Client: The target is a bacteriocin immunity protein from Lactobacillus: MRLKQSLKEILEKVTLKNEAEQDLVNQAIVELDKGEYEPKVQKQLRDAFNKLVLQGKISKEGLSFFEELSKPNFDVDLALSSMTWFN

The starting antibody Fv, numbered sequentially along each chain, is: VH: QVQLVQSGAEVKKPGSSVKVSCKASGYTIIYGKMHWVRQAPGQGLEWMGWINPVNGKIQYNEKFKGRVTITADKSTSTAYMELSSLRSEDTAVYYCARSFNGFYYWGQGTTVTVSS VL: DIQMTQSPSSLSASVGDRVTITCKASQNIDNYLAWYQQKPGKAPKSLISSANTLQSGVPSRFSGSGSGTDFTLTISSLQPEDFATYFCQQDNNFTWTFGQGTKVEIK

Computed backbone of the complex, before any changes:
Amino acid sequence: MRLKQSLKEILEKVTLKNEAEQDLVNQAIVELDKGEYEPKVQKQLRDAFNKLVLQGKISKEGLSFFEELSKPNFDVDLALSSMTWFN
Amino acid sequence: QVQLVQSGAEVKKPGSSVKVSCKASGYTIIYGKMHWVRQAPGQGLEWMGWINPVNGKIQYNEKFKGRVTITADKSTSTAYMELSSLRSEDTAVYYCARSFNGFYYWGQGTTVTVSS
Amino acid sequence: DIQMTQSPSSLSASVGDRVTITCKASQNIDNYLAWYQQKPGKAPKSLISSANTLQSGVPSRFSGSGSGTDFTLTISSLQPEDFATYFCQQDNNFTWTFGQGTKVEIK
Repeated sequence: MRLKQSLKEILEKVTLKNEAEQDLVNQAIVELDKGEYEPKVQKQLRDAFNKLVLQGKISKEGLSFFEELSKPNFDVDLALSSMTWFN
Repeated sequence: QVQLVQSGAEVKKPGSSVKVSCKASGYTIIYGKMHWVRQAPGQGLEWMGWINPVNGKIQYNEKFKGRVTITADKSTSTAYMELSSLRSEDTAVYYCARSFNGFYYWGQGTTVTVSS
Repeated sequence: DIQMTQSPSSLSASVGDRVTITCKASQNIDNYLAWYQQKPGKAPKSLISSANTLQSGVPSRFSGSGSGTDFTLTISSLQPEDFATYFCQQDNNFTWTFGQGTKVEIK
């Protein structure tokens, strides 16, 4: 049986060492608190991390998070993972 | 641009508590972690902890464990640091600091004097 | 905890001198190192983040280098306004630790 969490619930468990990357996660949580549409927020967050990747400014943790964020079943697959930056 | 404005100077007796506030202005949404740092007279900088005001996660310096409480109020863009069981060694300037666009911005400092 | 050791603790220099301050971490911190300037009675001012990235508005005579455990702040030609105390800081492991500071004094 798969557990489904809201995007906000998942992002609240994300802890990245890089403060600029964590600021992006925090901004996404704030947008969700305002009632913004989850798929839109997820896309915006993915796009922000992709900019860091293209600029060569992404940390190892940030890259791992970006890869998970880009998966089709992000909310379920991450909940089952053992990623160090997740909860 | 981000500005951090701290509460005013305090004179306290040993054994009491102090609560310092740090209000963010010029950018109304708190996104980043708020750090607290102190500096005793003639000494270096000592990190006390941080709060992530968005998800409520907190990290304390073990040195202050049990005496420091860091909180935040998102609705007022204000963070707080409370230090209890004050001793004369706690006399210092207390700073808040926050990241924005990859750089750190500091409040003006709050002088706390602990004397009998 | 990650300990940061600065050297020297103080130095005397003249306007126009090249000044070099070093900072050593007790373990690998990649490029998670910042440099700060502090003048008496003032809050620290950020100079450099990520070991070598100059903050906007900081003069180009300031530069940072290094990675891993050994880091350097260089002032290529010291100016009168540069007499201050300089701190390094690591932010690699969710905690902050600071070097003990380097006081740059006028000779």

Consultant: Every structure and outcome here is a computed prediction, with no binding measurements behind it.

Client: Characterise the effect of heavy-chain G32->Y on binding.

Consultant: Unfavourable: predicted binding suffers. In CDR-H1, the glycine only grazes target D23 and N26. Tyrosine packs against D23, but neighbouring heavy-chain Y31 loses contact with target Q27, suggesting that the ring crowds the loop.

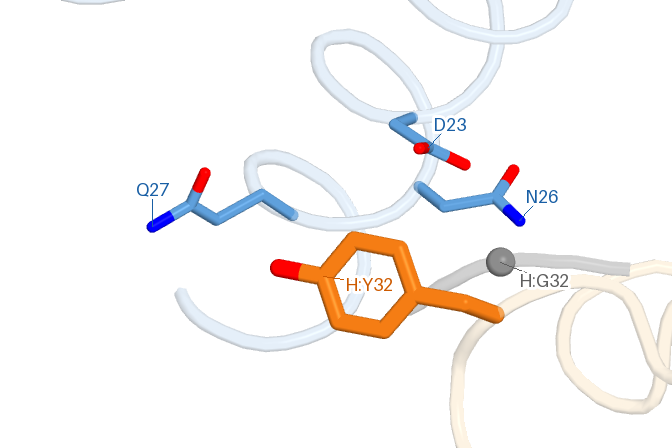
Heavy-chain G32->Y near target D23, N26 and Q27, with the old residue gray, the new one orange and the target's residues blue. Each close-up shows one of several predicted models, with close polar atoms joined by dashes; some don't hold up in repeat predictions, and the text doesn't count them.

Client: Is heavy-chain G32->L an upgrade?

Consultant: No, a predicted downgrade. Leucine makes the same trade, gaining target D23 while heavy-chain Y31 loses target Q27. With both aromatic and aliphatic side chains failing, bulk is the likely problem.

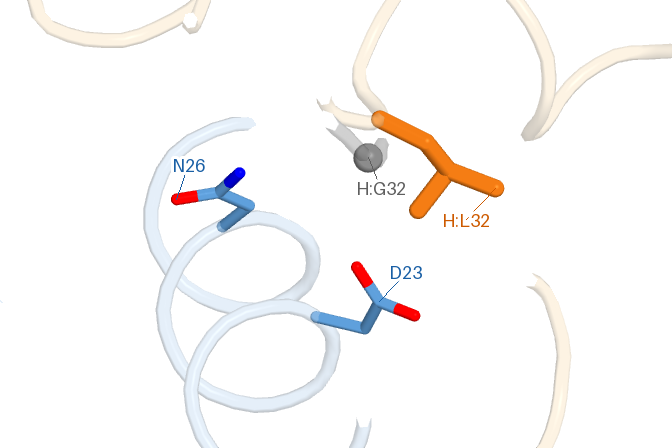
Heavy-chain G32->L near target D23 and N26.

Client: Tell me whether heavy-chain Y31->I affects binding.

Consultant: It doesn't appear to in the predictions, so the incumbent stays. Tyrosine lies against target N26, Q27 and V30. Isoleucine packs only on Q27 but keeps the backbone hydrogen bond to N26, while heavy-chain H35 gains packing on target E19. The ring seems dispensable.

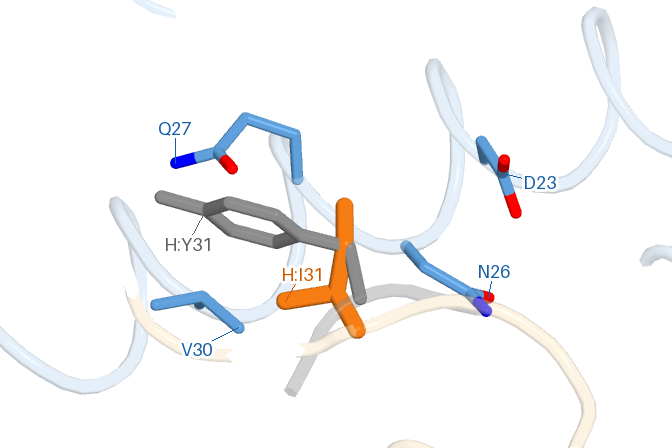
Heavy-chain Y31->I with target D23, N26, Q27 and V30.

Client: Were the binder to carry heavy-chain I30->T, how would it fare?

Consultant: Likely better, and this design becomes the incumbent. Neither residue makes steady target contact from this CDR-H1 position. Elsewhere, light-chain N92 gains a hydrogen bond to target K17, so any benefit looks indirect.

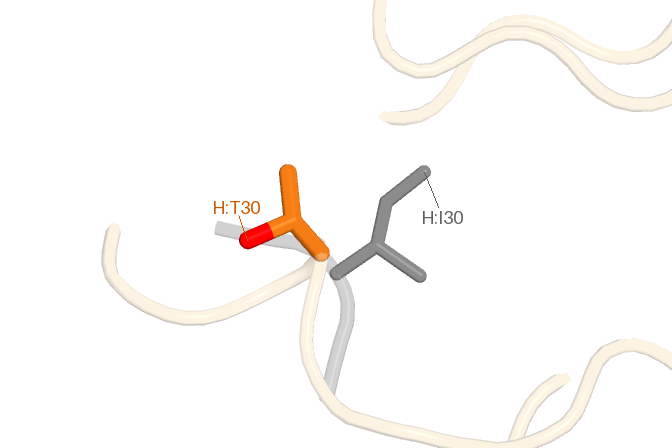
Heavy-chain I30->T, with no target residue near enough to draw.

Client: Does the binder bind better with heavy-chain S99->R?

Consultant: No, far worse by prediction. This CDR-H3 serine hydrogen-bonds to target E19 and D23. Arginine forms a salt bridge with D23 and packs on target A20, and light-chain Y32 gains a hydrogen bond to target N18. But heavy-chain K33 loses its salt bridge to E19, heavy-chain Y104 its packing there, and heavy-chain Y31 its backbone bond to target N26. The charge suits this acidic patch, but the length probably doesn't.

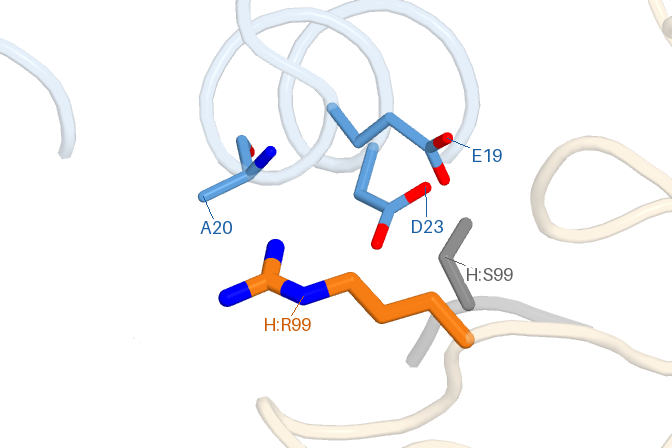
Heavy-chain S99->R with target E19, A20 and D23.

Client: Characterise the effect of light-chain D91->L/F94->I.

Consultant: Strongly unfavourable in the predictions, with no reliable bound arrangement emerging. In the incumbent's CDR-L3, D91 sits near the like-charged target E19, and F94 rests on target T15, L16 and K17. Removing a repulsion sounds helpful, but the ring goes too, and I can't separate the effects.

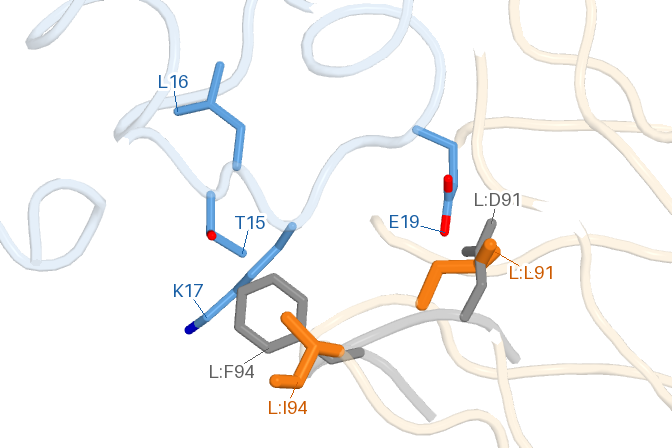
Light-chain D91->L/F94->I with target T15, L16, K17 and E19.

Client: Is heavy-chain F100->P an upgrade?

Consultant: No, a modelled downgrade. The phenylalanine only brushes target D23, and proline makes no lasting contact. Heavy-chain S99 loses its hydrogen bond to D23, and heavy-chain Y104 its packing on target E19. Proline's constrained backbone may reshape CDR-H3.

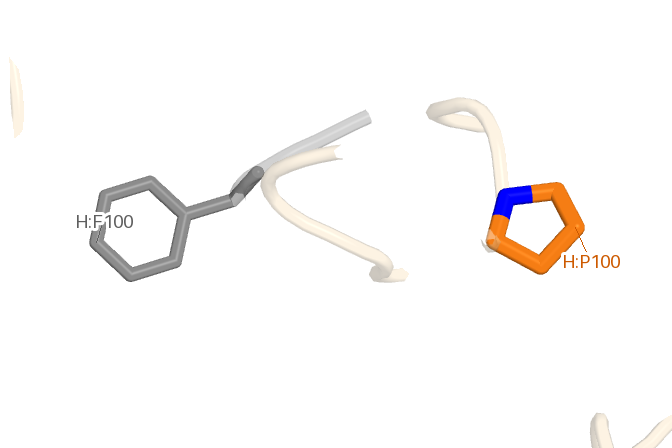
Heavy-chain F100->P, with the old binder laid onto the new pose and no target residue near enough to draw.

Client: Tell me whether heavy-chain Y31->P/light-chain F94->V affects binding.

Consultant: It seems to: predicted binding weakens sharply, and the binder's placement becomes uncertain. The pair removes one ring from the target helix at N26, Q27 and V30, and another from the target loop at T15 to K17. Either mutation, or both, could be responsible.

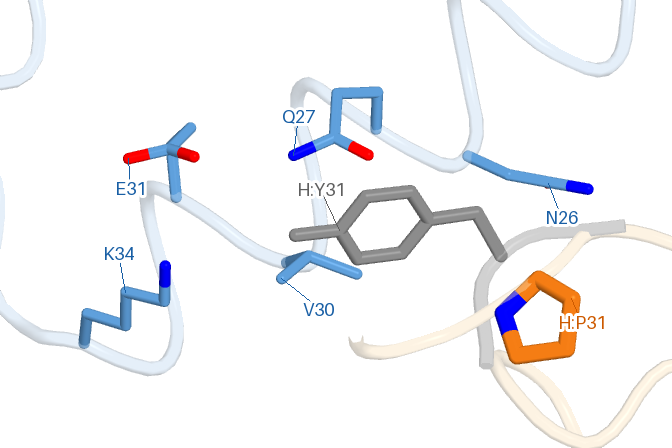
Heavy-chain Y31->P with target N26, Q27, V30, E31 and K34.

Client: How would the binder fare with heavy-chain N55->Y?

Consultant: Likely far worse than the incumbent. This CDR-H2 asparagine fits against target E12. Tyrosine may be too large for the spot, but it yields no trustworthy complex in which to check that.

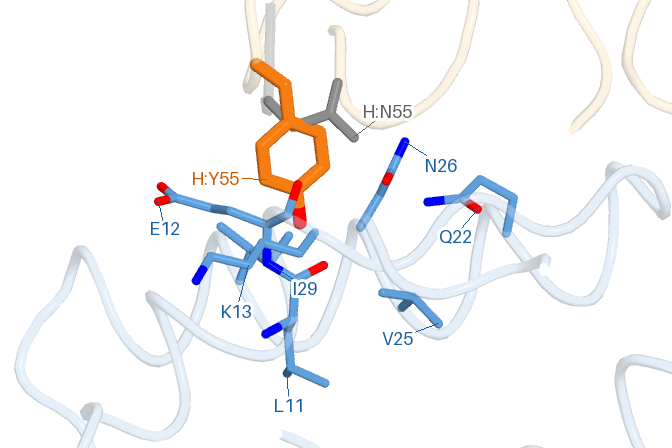
Heavy-chain N55->Y laid onto the earlier design's pose, with target L11, E12, K13, Q22, V25, N26 and I29.

Client: Does it bind better with light-chain F94->D?

Consultant: No, the prediction is far worse. Phenylalanine covers target T15, L16 and K17, whereas aspartate hardly reaches K17. Light-chain Y32 and N92 also lose their contacts with that lysine. This lone mutation suggests the loop needs a broad nonpolar surface more than an opposite charge.

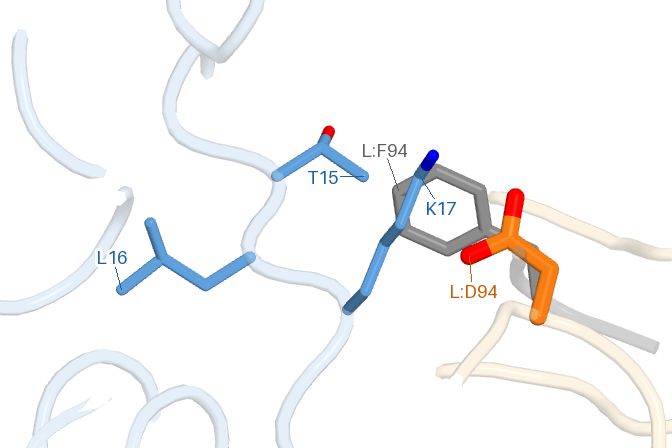
Light-chain F94->D with target T15, L16 and K17.

Client: Characterise the effect of light-chain N93->E.

Consultant: Unfavourable: modelled binding suffers. Both residues merely skim target K17 from CDR-L3. Glutamate gains no salt bridge, and light-chain N92 loses its hydrogen bond to K17, so the added charge seems to earn nothing.

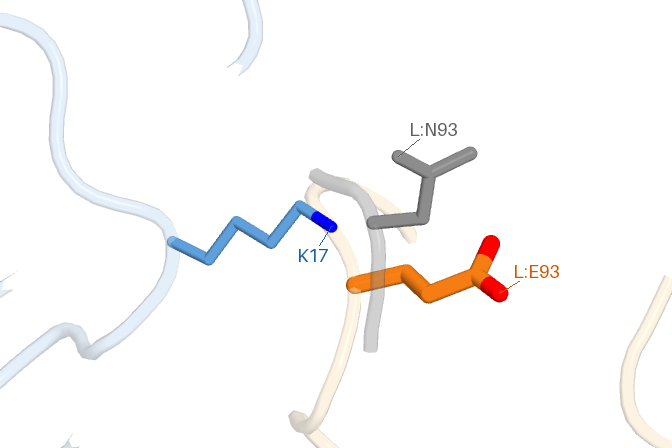
Light-chain N93->E beside target K17.

Client: Is heavy-chain G32->Y an upgrade now that heavy-chain T30 is in place?

Consultant: No, a large predicted downgrade. Tyrosine again turns a glancing contact into packing on target D23. Light-chain D91 no longer sits close to target E19, but light-chain N92 loses its bond to target K17. Such distant changes suggest the ring shifts the whole binder.

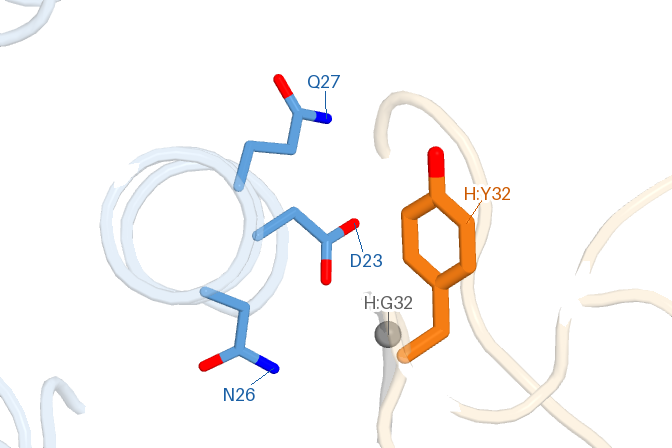
Heavy-chain G32->Y with target D23, N26 and Q27.

Client: Tell me whether heavy-chain K33->R affects binding.

Consultant: It seems to: predicted binding improves, giving a new incumbent. The CDR-H1 lysine packs on target E19 and forms a salt bridge with it. Arginine instead hydrogen-bonds to the backbone of target L16. Light-chain Y32 and N92 lose their contacts with target K17, while the repulsion between light-chain D91 and E19 eases. Arginine's longer reach to the backbone may outweigh the losses.

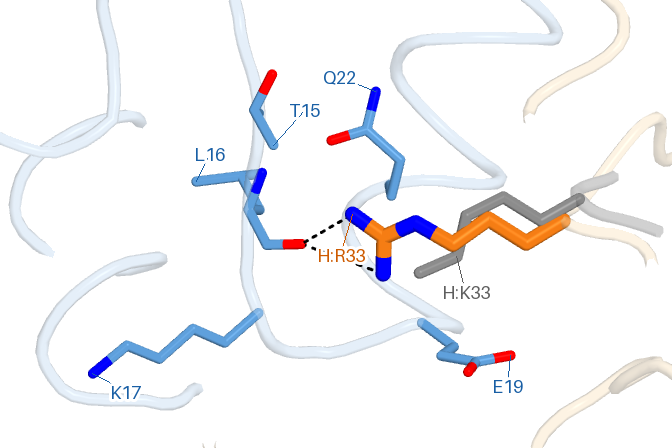
Heavy-chain K33->R with target T15, L16, K17, E19 and Q22.

Client: Were it to carry heavy-chain I29->F/light-chain N93->S, how would it fare?

Consultant: Likely better, and both mutations carry forward. Heavy-chain position 29 makes no steady contact before or after, and light-chain 93 still only skims target K17. However, heavy-chain R33 gains a hydrogen bond to the K17 backbone and a salt bridge with target E19. Heavy-chain T30 takes over from Y31 in bonding through its backbone to target N26, and heavy-chain V54 loses target V30. The loops may settle differently, though neither mutation can be credited alone.

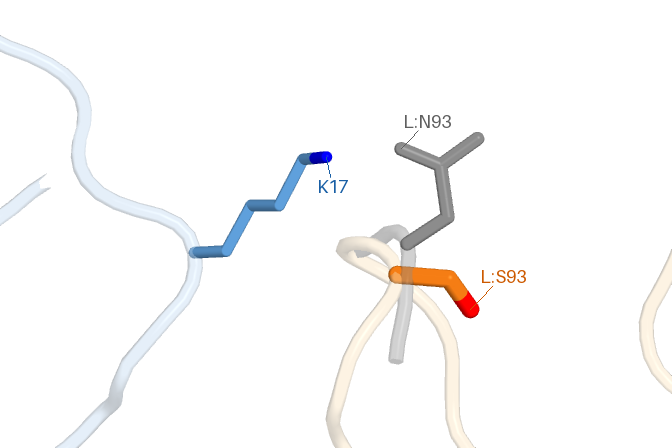
Light-chain N93->S beside target K17.

Client: Does it bind better with heavy-chain F103->L?

Consultant: No, about the same by prediction, so the incumbent stands. Neither side chain engages the target steadily from this CDR-H3 position, which may explain the tolerance.

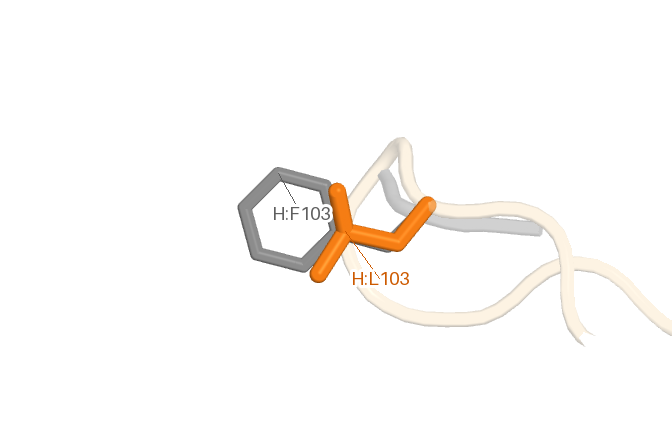
Heavy-chain F103->L, with no target residue near enough to draw.

Client: Characterise the effect of heavy-chain G32->F/R33->Y.

Consultant: Strongly unfavourable: predicted binding suffers, and no dependable pose remains. Phenylalanine adds bulk where glycine grazes target D23 and N26. Tyrosine replaces an arginine that bonds to the target's L16 and K17 backbone, pairs with E19 and packs on Q22. Both are plausible causes.

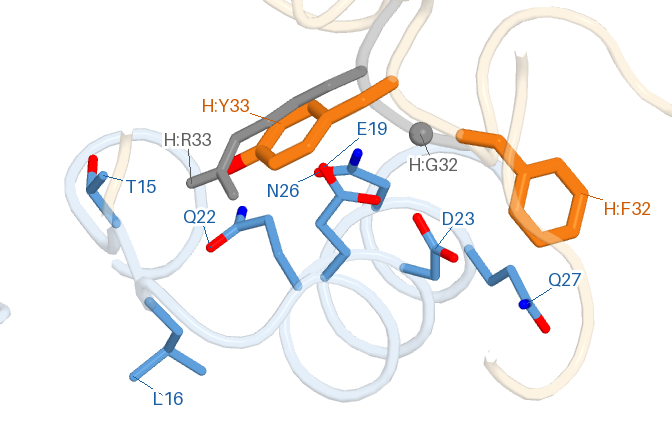
Heavy-chain G32->F/R33->Y with target T15, L16, E19, Q22, D23, N26 and Q27.

Client: Which design is best overall?

Consultant: The one with heavy-chain I29->F/I30->T/K33->R and light-chain N93->S. It is predicted to bind far better than the start, with a confidently modelled interface: VH: QVQLVQSGAEVKKPGSSVKVSCKASGYTFTYGRMHWVRQAPGQGLEWMGWINPVNGKIQYNEKFKGRVTITADKSTSTAYMELSSLRSEDTAVYYCARSFNGFYYWGQGTTVTVSS VL: DIQMTQSPSSLSASVGDRVTITCKASQNIDNYLAWYQQKPGKAPKSLISSANTLQSGVPSRFSGSGSGTDFTLTISSLQPEDFATYFCQQDNSFTWTFGQGTKVEIK

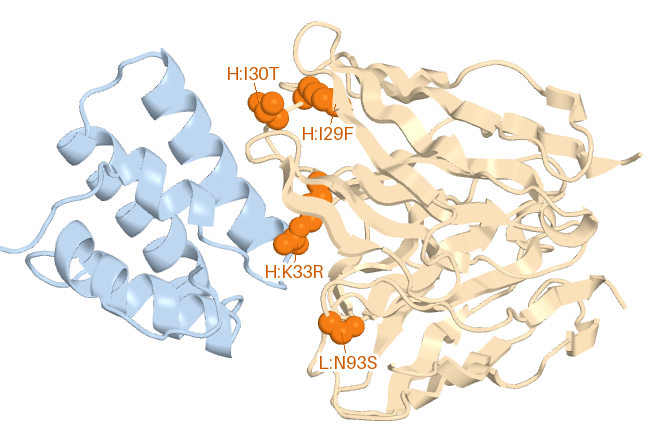
The final complex, with the target pale blue, the binder pale orange and side chains that differ from the start as orange spheres.

Client: What does this target want from a binder?

Consultant: Along the target's T15 to E19 stretch, the predictions favour a broad aromatic side chain at light-chain 94 and arginine at heavy-chain 33, which reaches both the loop backbone and E19. Heavy-chain H35 also hydrogen-bonds to E19, heavy-chain K57 bonds to target T15 and the backbones of K13 and N87, and light-chain Y32 packs on target N18 and S59.

On the helix, target N26 takes hydrogen bonds from heavy-chain N52 and the heavy-chain T30 backbone. Heavy-chain V54 and Y31 supply nonpolar packing along target N26 to V30, with isoleucine tolerated at 31 in the starting design.

The predictions also favour keeping heavy-chain G32, S99 and N55 small, and avoiding proline at heavy-chain 100 and acidic residues at light-chain 93 and 94. An added contact or complementary charge tends not to pay when it disturbs the surrounding fit.